The target was an N-acetyltransferase domain-containing protein, represented by the sequence: MITYEIARSFDIEKIIEVFENSGIIRPTKEKERIKSMFENANLIYFAYNNGELIGLARCVTDFSYCCYLSDLAVKKDYQKQGVGKKLIEKVREHIGEKVSLILLSANSAMNYYPKINFEKADNAFIIKRKL

The starting design was an 89-residue minibinder with the sequence: NNEDEKPGDTPDQRRLKRIIQRKLLEATSRFLRARRLYRAGEMSKAEAKSRVRSALYMLESAIAQAEGNKMNTKRWLKMVAEMKALIAE

Modelled complex:
């Protein structure tokens, strides 16, 4: 049974396992940086299968206008089963209709997000982090 | 505040509890400001409800983290009830 829960505590080792298994590229060798990312984000949902952490959505939001979904990661064995979609639904339910949900897609997921009702934004600009 | 920090906490646990405390206080500040302006007639009911709902969503996320880190949430749950009451007006 897969459950979806707002984050209560952070098991950094298990979070790193999800990042590395899922194929998402994050600085998992920098444990203090990963810890800081989760401690300072203000909306996080976790997906569990019988107590095992299998997926996560980590957001930064003002709860008023915008919400940036920085990380959406699901372990390989649970991919393509609607876990990512459900995590996004939990985020959307929590932020309400007055808050935009914004993300940057991995190249491999460019066809995924439109299928779950994301509109492609042609007016986005980025200054990439160098480290 | 000080009640939430325990003698056996590691530096990391103390830092995280302080981060969570700041999240809780920010949500409360948003609520109290909106309520004050609304009761003074300086903010419409619709705008006040919108701001309080935003504060409620923020507070609920922070309360979950407080609970997961064994912080006292009695005060914050009471604040949730006050926010919900204003939203229901």
């Amino acid at each position: 049974m897969i459950t979806y829960e707002i984050a209560r505590s952070f098991d950094i080792e298990k979070i790193i396992e999800v990042f590395e298994n899922s194929g998402i590229i994050r600085p998992t060798k920098e444990k203090e940086r990963i810890k800081s990312m989760f401690e300072n984000a203000n909306l996080i949902y976790f997906a569990y299968n019988n107590g095992e952490l299998i997926g996560l959505a980590r957001c930064v939001t003002d709860f008023s206008y915008c919400c940036y979904l920085s990380d959406l990661a699901v372990k390989k064995d649970y991919q393509k089963q609607g876990v990512g979609k459900k995590l996004i639904e939990k985020v959307r339910e929590h932020i309400g209709e007055k808050v935009s949900l914004i993300l940057l897609s991995a190249n491999s997921a460019m066809n995924y997000y439109p299928k779950i009702n994301f509109e492609k934004a042609d007016n986005a600009f980025i200054i990439k982090r160098k480290l | 505040n000080n009640e939430d920090e325990k003698p056996g906490d590691t530096p990391d646990q103390r830092r995280l509890k302080r981060i969570i405390q700041r999240k809780l206080l920010e949500a409360t500040s948003r609520f109290l400001r909106a309520r004050r302006l609304y009761r003074a007639g300086e903010m419409s009911k619709a705008e006040a409800k919108s701001r309080v709902r935003s504060a409620l969503y923020m507070l609920e996320s922070a309360i979950a983290q407080a609970e997961g880190n064994k912080m006292n949430t009695k005060r914050w749950l009471k604040m949730v009830a006050e926010m919900k009451a204003l939203i229901a007006e």

All structures and effects on binding described here were predicted by computation, and none was measured. The site comprised target residues Ile6 to Phe10, a stretch from Lys35 and Glu39 to Leu43, the loop from Asp62 to Ser64, and His94, Ile95 and Lys98. The binder met it with its first two helices. Each round applied one or more swaps to the running best, initially the starting design.

Round 1 introduced p.Gln65Thr in the binder's second helix, where glutamine had grazed target Ala7, Arg8, Phe10 and Ala41. The variant was predicted to bind worse and was dropped. Threonine packed against target Phe10, but binder Asn69 lost its hydrogen bond to the backbone of target Arg8. A β-branched side chain, generally ill suited to a helix, may have disturbed the local geometry.

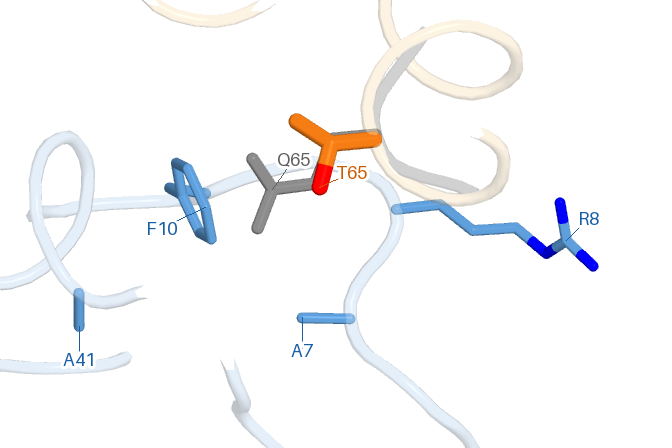
The p.Gln65Thr swap beside target Ala7, Arg8, Phe10 and Ala41, with the old side chain in gray, the new one in orange and target residues in blue. Only one of the repeated predictions is pictured each time, with dashes for its possible hydrogen bonds; the text follows the consensus of the predictions, so the two can differ.

Round 2 tested p.Lys23Arg + p.Ser61Ala. Lys23, in the binder's first helix, had hydrogen-bonded to the target backbone at Glu39 and Ala41, and Ser61, in the second, at Asn42. Upon these swaps, the complex was predicted to form more readily, and the design became the running best. Arginine kept the bond to target Glu39 and lay against Asn42, while alanine only brushed target Ile6, Asn42, Leu43, Phe63 and His94. Binder Ile19 ceased to pack on target Glu39. Arginine's reach or alanine's fit in largely nonpolar surroundings could have explained the gain.

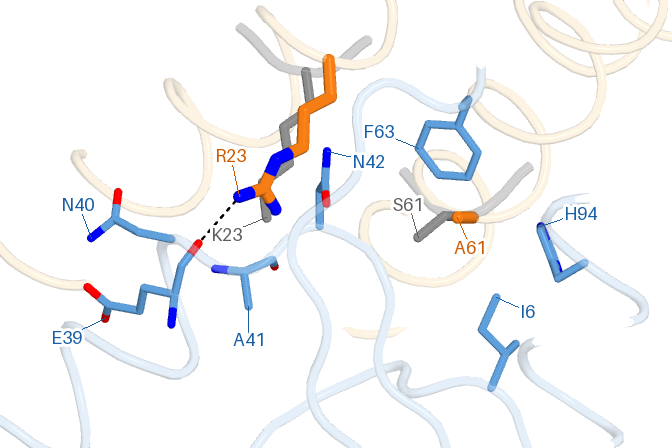
The p.Lys23Arg + p.Ser61Ala swaps with target Ile6, Glu39 to Asn42, Phe63 and His94.

In round 3, p.Met58Trp replaced a second-helix methionine that rested on target Phe63. The model suggested that this left affinity far lower than before, and methionine was retained. The binder could not be placed reliably on the target, so no new contacts could be assigned. Possibly the rigid indole was too large for a space that accommodated a flexible chain.

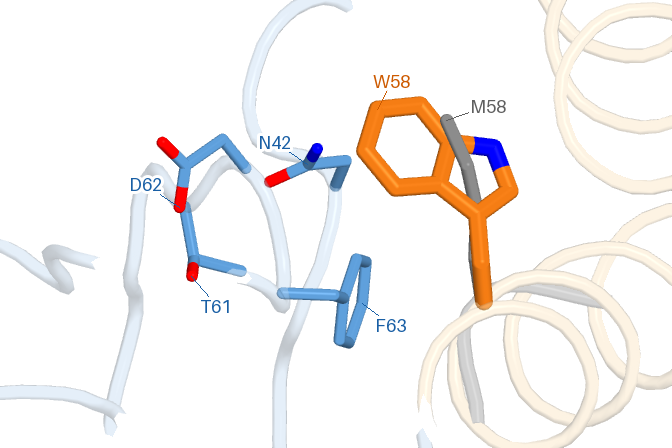
The p.Met58Trp swap with target Asn42, Thr61, Asp62 and Phe63.

Round 4 made the adjacent swap p.Tyr57Asn. The tyrosine had packed against target Phe63, His94 and Ile95, with its backbone hydrogen-bonded to His94. Following the swap, predicted binding was greatly enhanced, and Asn57 was carried forward. Asparagine preserved that bond and the contact with target Phe63, and added a hydrogen bond to the backbone of target His94. A short amide able to pair with the main chain apparently suited this spot better than a bulky ring.

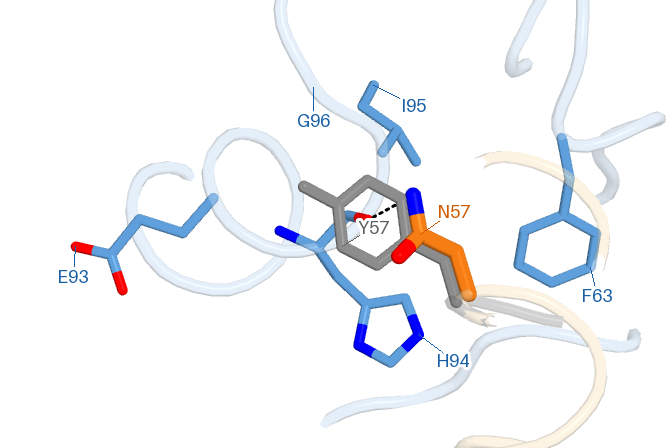
The p.Tyr57Asn swap with target Phe63 and Glu93 to Gly96.

Round 5 examined p.Gln65Ser + p.Glu67Asp in the second helix, where glutamine lay loosely against the target loop around Arg8 and glutamate formed a salt bridge with that arginine. I read the prediction as a non-event for binding, and the running best stood. Serine barely reached target Ala7 and Arg8, while aspartate kept the salt bridge and packed against Arg8. Conservation of the charge pair probably explained the tolerance.

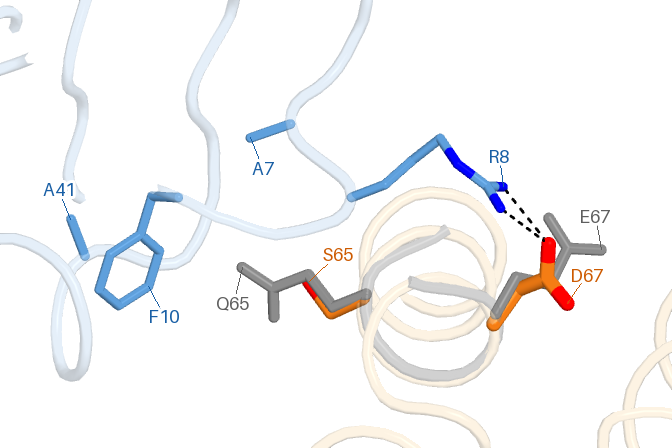
The p.Gln65Ser + p.Glu67Asp swaps with target Ala7, Arg8, Phe10 and Ala41.

Round 6 applied p.Arg30Tyr + p.Asn57Phe. The first-helix arginine had hydrogen-bonded to the backbone of target Asp62, and the asparagine had engaged target Phe63 and His94. This variant was expected to bind far worse and was discarded. Tyrosine merely skimmed target Ser64, and phenylalanine packed on target His94, keeping only the bond made by its own backbone. Binder Ser54 and Asn69 lost bonds to target Ser64 and Arg8, respectively, although binder Arg23 gained one to the backbone of target Asn40. Removing polar groups that held the target's main chain was the likely cost, but neither swap was isolated.

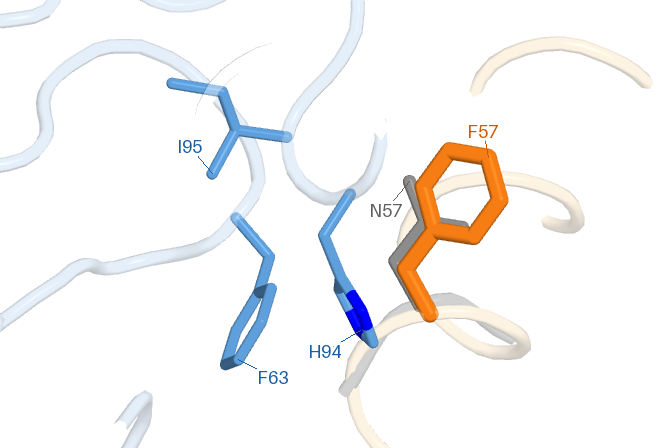
The p.Asn57Phe swap with target Phe63, His94 and Ile95.

In round 7, p.Leu16Asn + p.Asn69Gln altered a first-helix leucine lying against target Glu39 and a second-helix asparagine bonded to the backbone of target Arg8. Upon this change, the modelled complex formed less readily, and neither swap was kept. Binder Asn16 still packed on target Glu39, but the glutamine hardly touched target Arg8. The lost bond or the reduced nonpolar surface may have outweighed new hydrogen bonds from binder Arg23 and Arg30 to target Asn40 and Ser64, respectively.

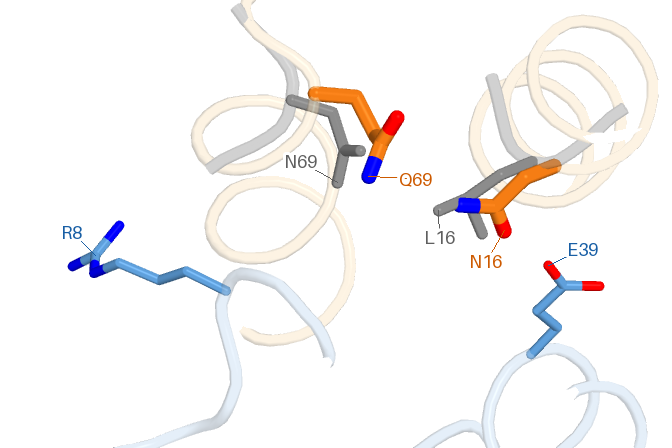
The p.Leu16Asn + p.Asn69Gln swaps with target Arg8 and Glu39.

Round 8 tested p.Ala61Val + p.Ile87Leu. The alanine had sat lightly among the residues around target Leu43, whereas the third-helix isoleucine had no steady contact. According to the model, the pair left affinity lower than before, and it was set aside. Valine packed against target Ile6, Leu43, Phe63 and His94, and leucine stayed out of the interface. The added contact may have reflected crowding, although an effect of Leu87 on the binder's fold could not be excluded.

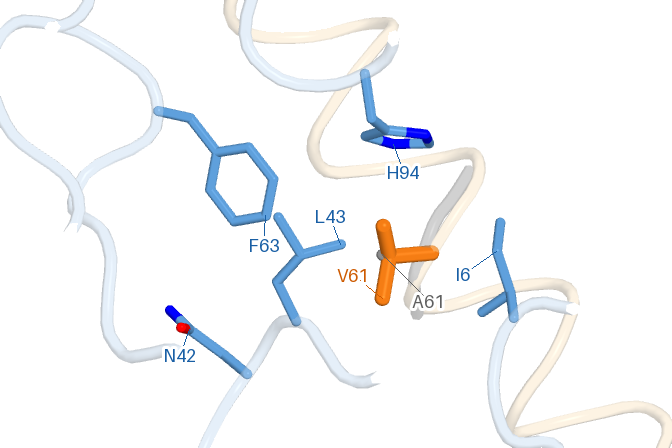
The p.Ala61Val swap with target Ile6, Asn42, Leu43, Phe63 and His94.

Round 9 introduced p.Ser50Tyr + p.Ala64Glu along the second helix, where serine had hydrogen-bonded to target Lys98 and alanine had rested on target Arg8. Following these swaps, computed binding was sharply reduced, and both were rejected. Tyrosine packed on target Lys98 and bonded to the backbone of Ser64, while glutamate contacted target Ile6 and formed a salt bridge with Arg8. However, binder Leu16 and Asn57 lost their packing on target Glu39 and Phe63, respectively, suggesting that the larger side chains made their contacts by displacing the binder.

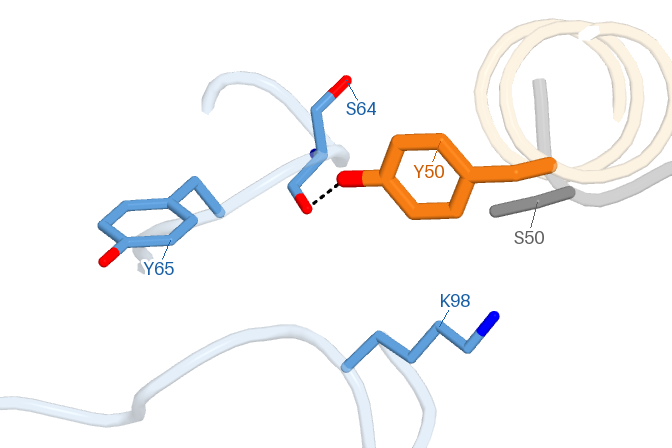
The p.Ser50Tyr swap with target Ser64, Tyr65 and Lys98.

In round 10, p.Leu16Met + p.Gln65Leu replaced the leucine on target Glu39 and the glutamine that grazed the target's Ala7 to Phe10 loop. As I saw it, the pair was a predicted gain for binding, and it entered the running best. Methionine reached target Phe10 as well as Glu39, and leucine packed against target Ala7, Arg8 and Phe10. Binder Ser50 also settled against target Lys98, and like-charge contacts shifted around binder Asp12 and Arg15. Nonpolar cover for target Phe10 from both helices plausibly helped, though neither swap could be credited alone.

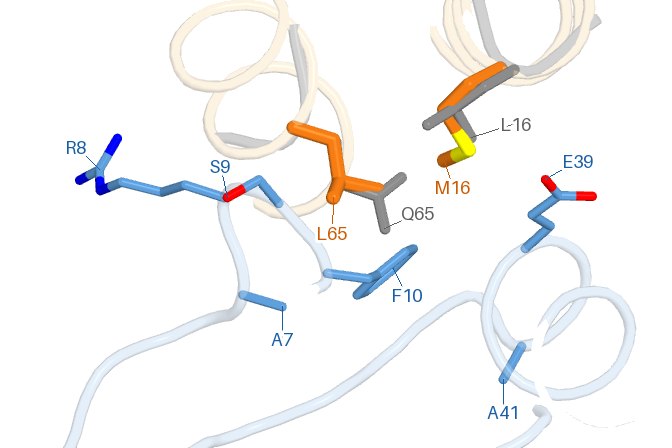
The p.Leu16Met + p.Gln65Leu swaps with target Ala7 to Phe10, Glu39 and Ala41.

Round 11 examined p.Lys6Leu + p.Gln21Arg, at binder positions in a loop and the first helix that lacked steady target contacts. The variant showed neither gain nor loss in predicted binding and was not adopted. The new residues likewise made no lasting contact, which probably accounted for the result.

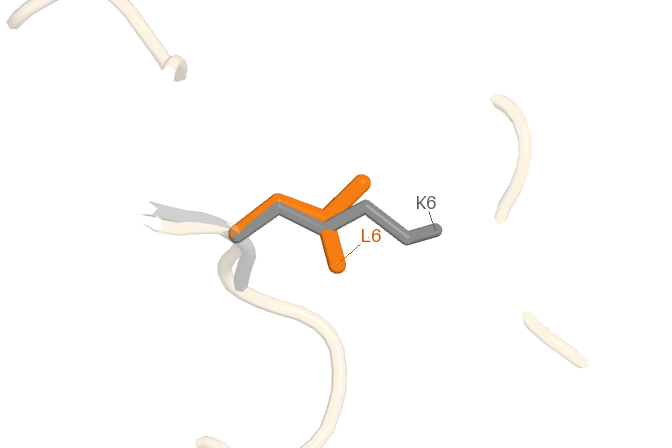
The p.Lys6Leu swap, with no target residue near enough to be drawn.

Round 12 applied p.Arg23Leu to the arginine that by then bonded to the target backbone at Glu39 and Ala41 and lay against Asn42. Upon this swap, the complex was predicted to form far less readily, so arginine stayed. Leucine only grazed target Asn42, and binder Ser50 and Asn57 lost packing on target Lys98 and Phe63, respectively. Because the swap was made alone, it pointed to a long hydrogen-bond donor here as an anchor for the wider interface.

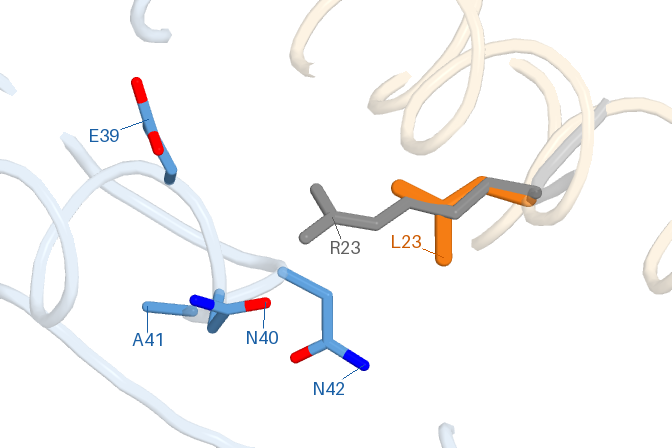
The p.Arg23Leu swap with target Glu39, Asn40, Ala41 and Asn42.

Round 13 tested p.Ala46Glu + p.Leu65Met in the second helix. The alanine had no stable partner, while the leucine covered target Ala7, Arg8 and Phe10. The model suggested that affinity remained about where it was, and the running best was unchanged. Glutamate did not engage the target, and methionine covered the same residues as leucine, apparently serving as an equivalent nonpolar chain.

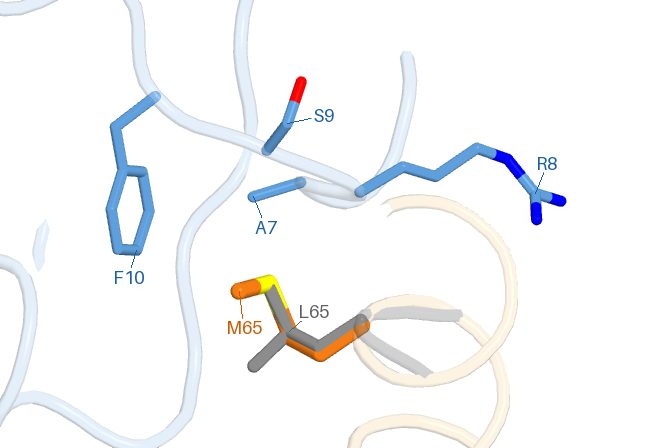
The p.Leu65Met swap with target Ala7, Arg8, Ser9 and Phe10.

Round 14 made the swaps p.Arg15Asn + p.Ser54Thr. The first-helix arginine had formed a salt bridge with target Glu39 near the like charge of Lys35, and the second-helix serine had hydrogen-bonded to target Ser64 and the backbone of Phe63. Following the change, predicted binding was reduced, and the pair was dropped. Asparagine offered target Glu39 only a hydrogen bond, while threonine packed on target Phe63 and Ser64 but lost the bond to Ser64. Binder Arg30 also released target Asp62. Either the missing charge pair or an extra methyl group against the target loop could have been responsible.

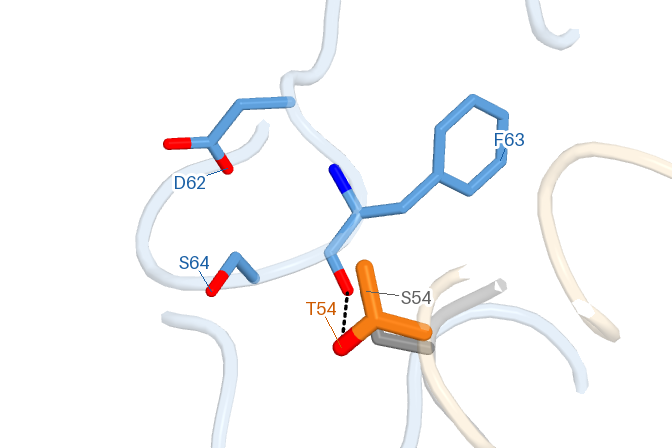
The p.Ser54Thr swap with target Asp62, Phe63 and Ser64.

In round 15, p.Arg15Asn + p.Gly68Trp combined the same arginine swap with one at a second-helix glycine that skirted target Arg8 and Ser9. In my reading, the prediction was a large loss for binding, and the running best stood. Asparagine scarcely reached target Glu39. Tryptophan packed on target Arg8 and Ser9 and bonded to Ser9, but binder Leu65 lost target Ala7, and binder Asn69 lost its bond to target Arg8. The bulky ring may have pushed this end of the helix away, compounding the absent salt bridge.

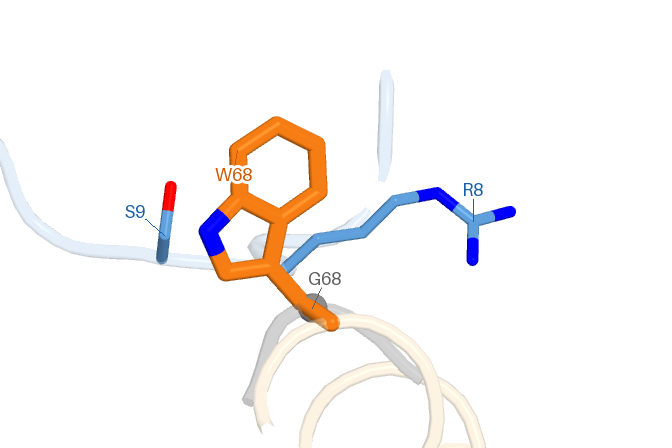
The p.Gly68Trp swap with target Arg8 and Ser9.

Round 16 introduced p.Ala61Leu + p.Gly68Ala at two small residues lightly touching the target, near Leu43 and Arg8, respectively. The variant was computed to bind far worse and was discarded. Leucine pressed against target Ile6, Leu43, Phe63 and His94, and alanine against target Arg8. Further along the helix, binder Ser50, Ser54 and Asn57 all lost contacts, as though the added volume kept it from seating fully.

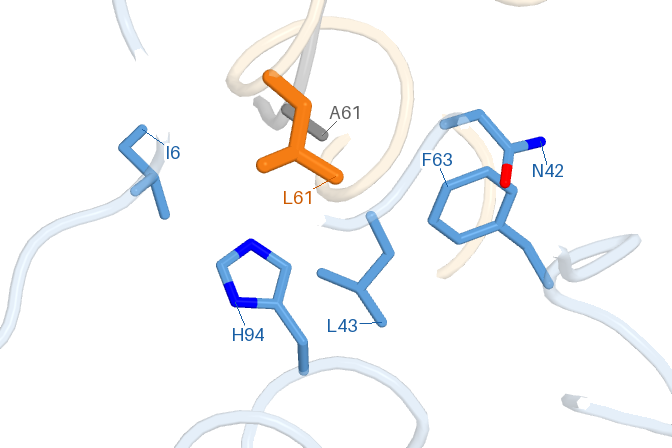
The p.Ala61Leu swap with target Ile6, Asn42, Leu43, Phe63 and His94.

Round 17 examined p.Met16Trp + p.Ala61Val, replacing the methionine on target Phe10 and Glu39 and the same lightly engaged alanine. Upon these swaps, the modelled complex formed far less readily, and neither was retained. Tryptophan kept methionine's partners and valine packed on target Ile6, Phe63 and His94, but binder Arg23, Ser50 and Leu65 each lost some packing. Crowding was again plausible, and the steeper fall than in round 8 hinted that tryptophan contributed, although the backgrounds differed.

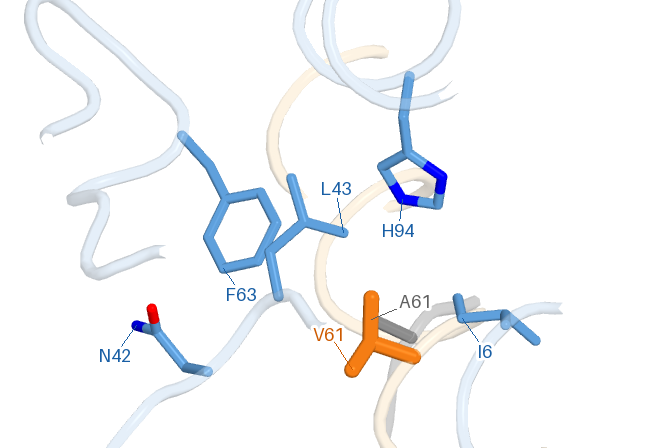
The p.Ala61Val swap among target Ile6, Asn42, Leu43, Phe63 and His94.

In round 18, p.Glu67Pro replaced the glutamate paired with target Arg8. The model suggested that this left affinity lower than before, and glutamate was kept. Proline made no steady contact, and binder Asn69 lost its bond to the backbone of target Arg8, although binder Ile19 regained target Glu39. Loss of the salt bridge and distortion of the helix by proline were both likely causes.

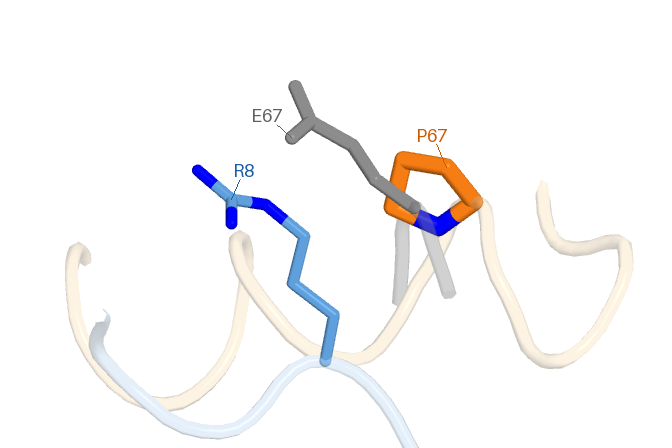
The p.Glu67Pro swap with target Arg8.

The best design overall emerged from round 10, carried p.Leu16Met + p.Lys23Arg + p.Tyr57Asn + p.Ser61Ala + p.Gln65Leu, and was predicted to bind far better than the starting design, with a confidently modelled interface. Its sequence was: NNEDEKPGDTPDQRRMKRIIQRRLLEATSRFLRARRLYRAGEMSKAEAKSRVRSALNMLEAAIALAEGNKMNTKRWLKMVAEMKALIAE

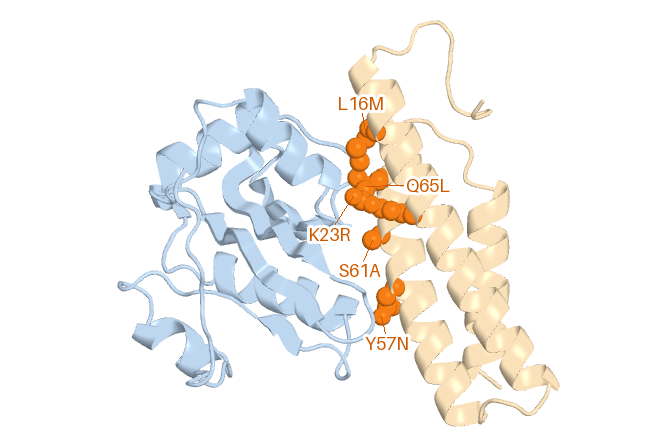
The whole final complex, with the target in pale blue, the binder in pale orange and side chains that differ from the start as orange spheres.

Taken together, the predictions favored a binder that hydrogen-bonded to the target's exposed backbone, with arginine at position 23 facing target Glu39 and Ala41, and asparagine at 57 facing target His94. Single swaps supported both choices. Binder Arg30, Ser54 and Asn69 appeared to serve similarly, though they were changed only in pairs. Flexible nonpolar chains were favored beside the target's phenylalanines: methionine at binder position 16 and leucine or methionine at 65 for Phe10, and methionine at 58 for Phe63. The preferred designs also kept an acid at binder position 67 for target Arg8 and arginine at 15 for target Glu39.

Where the second helix ran close to the target, the predictions favored small residues, namely binder Ser50, Ala61, Ala64 and Gly68, again on the evidence of paired swaps. They argued against leucine at binder position 23, aromatic rings at 57, tryptophan at 58, threonine at 65 and proline at 67, and more generally against bulk that gained local contacts at the expense of those elsewhere.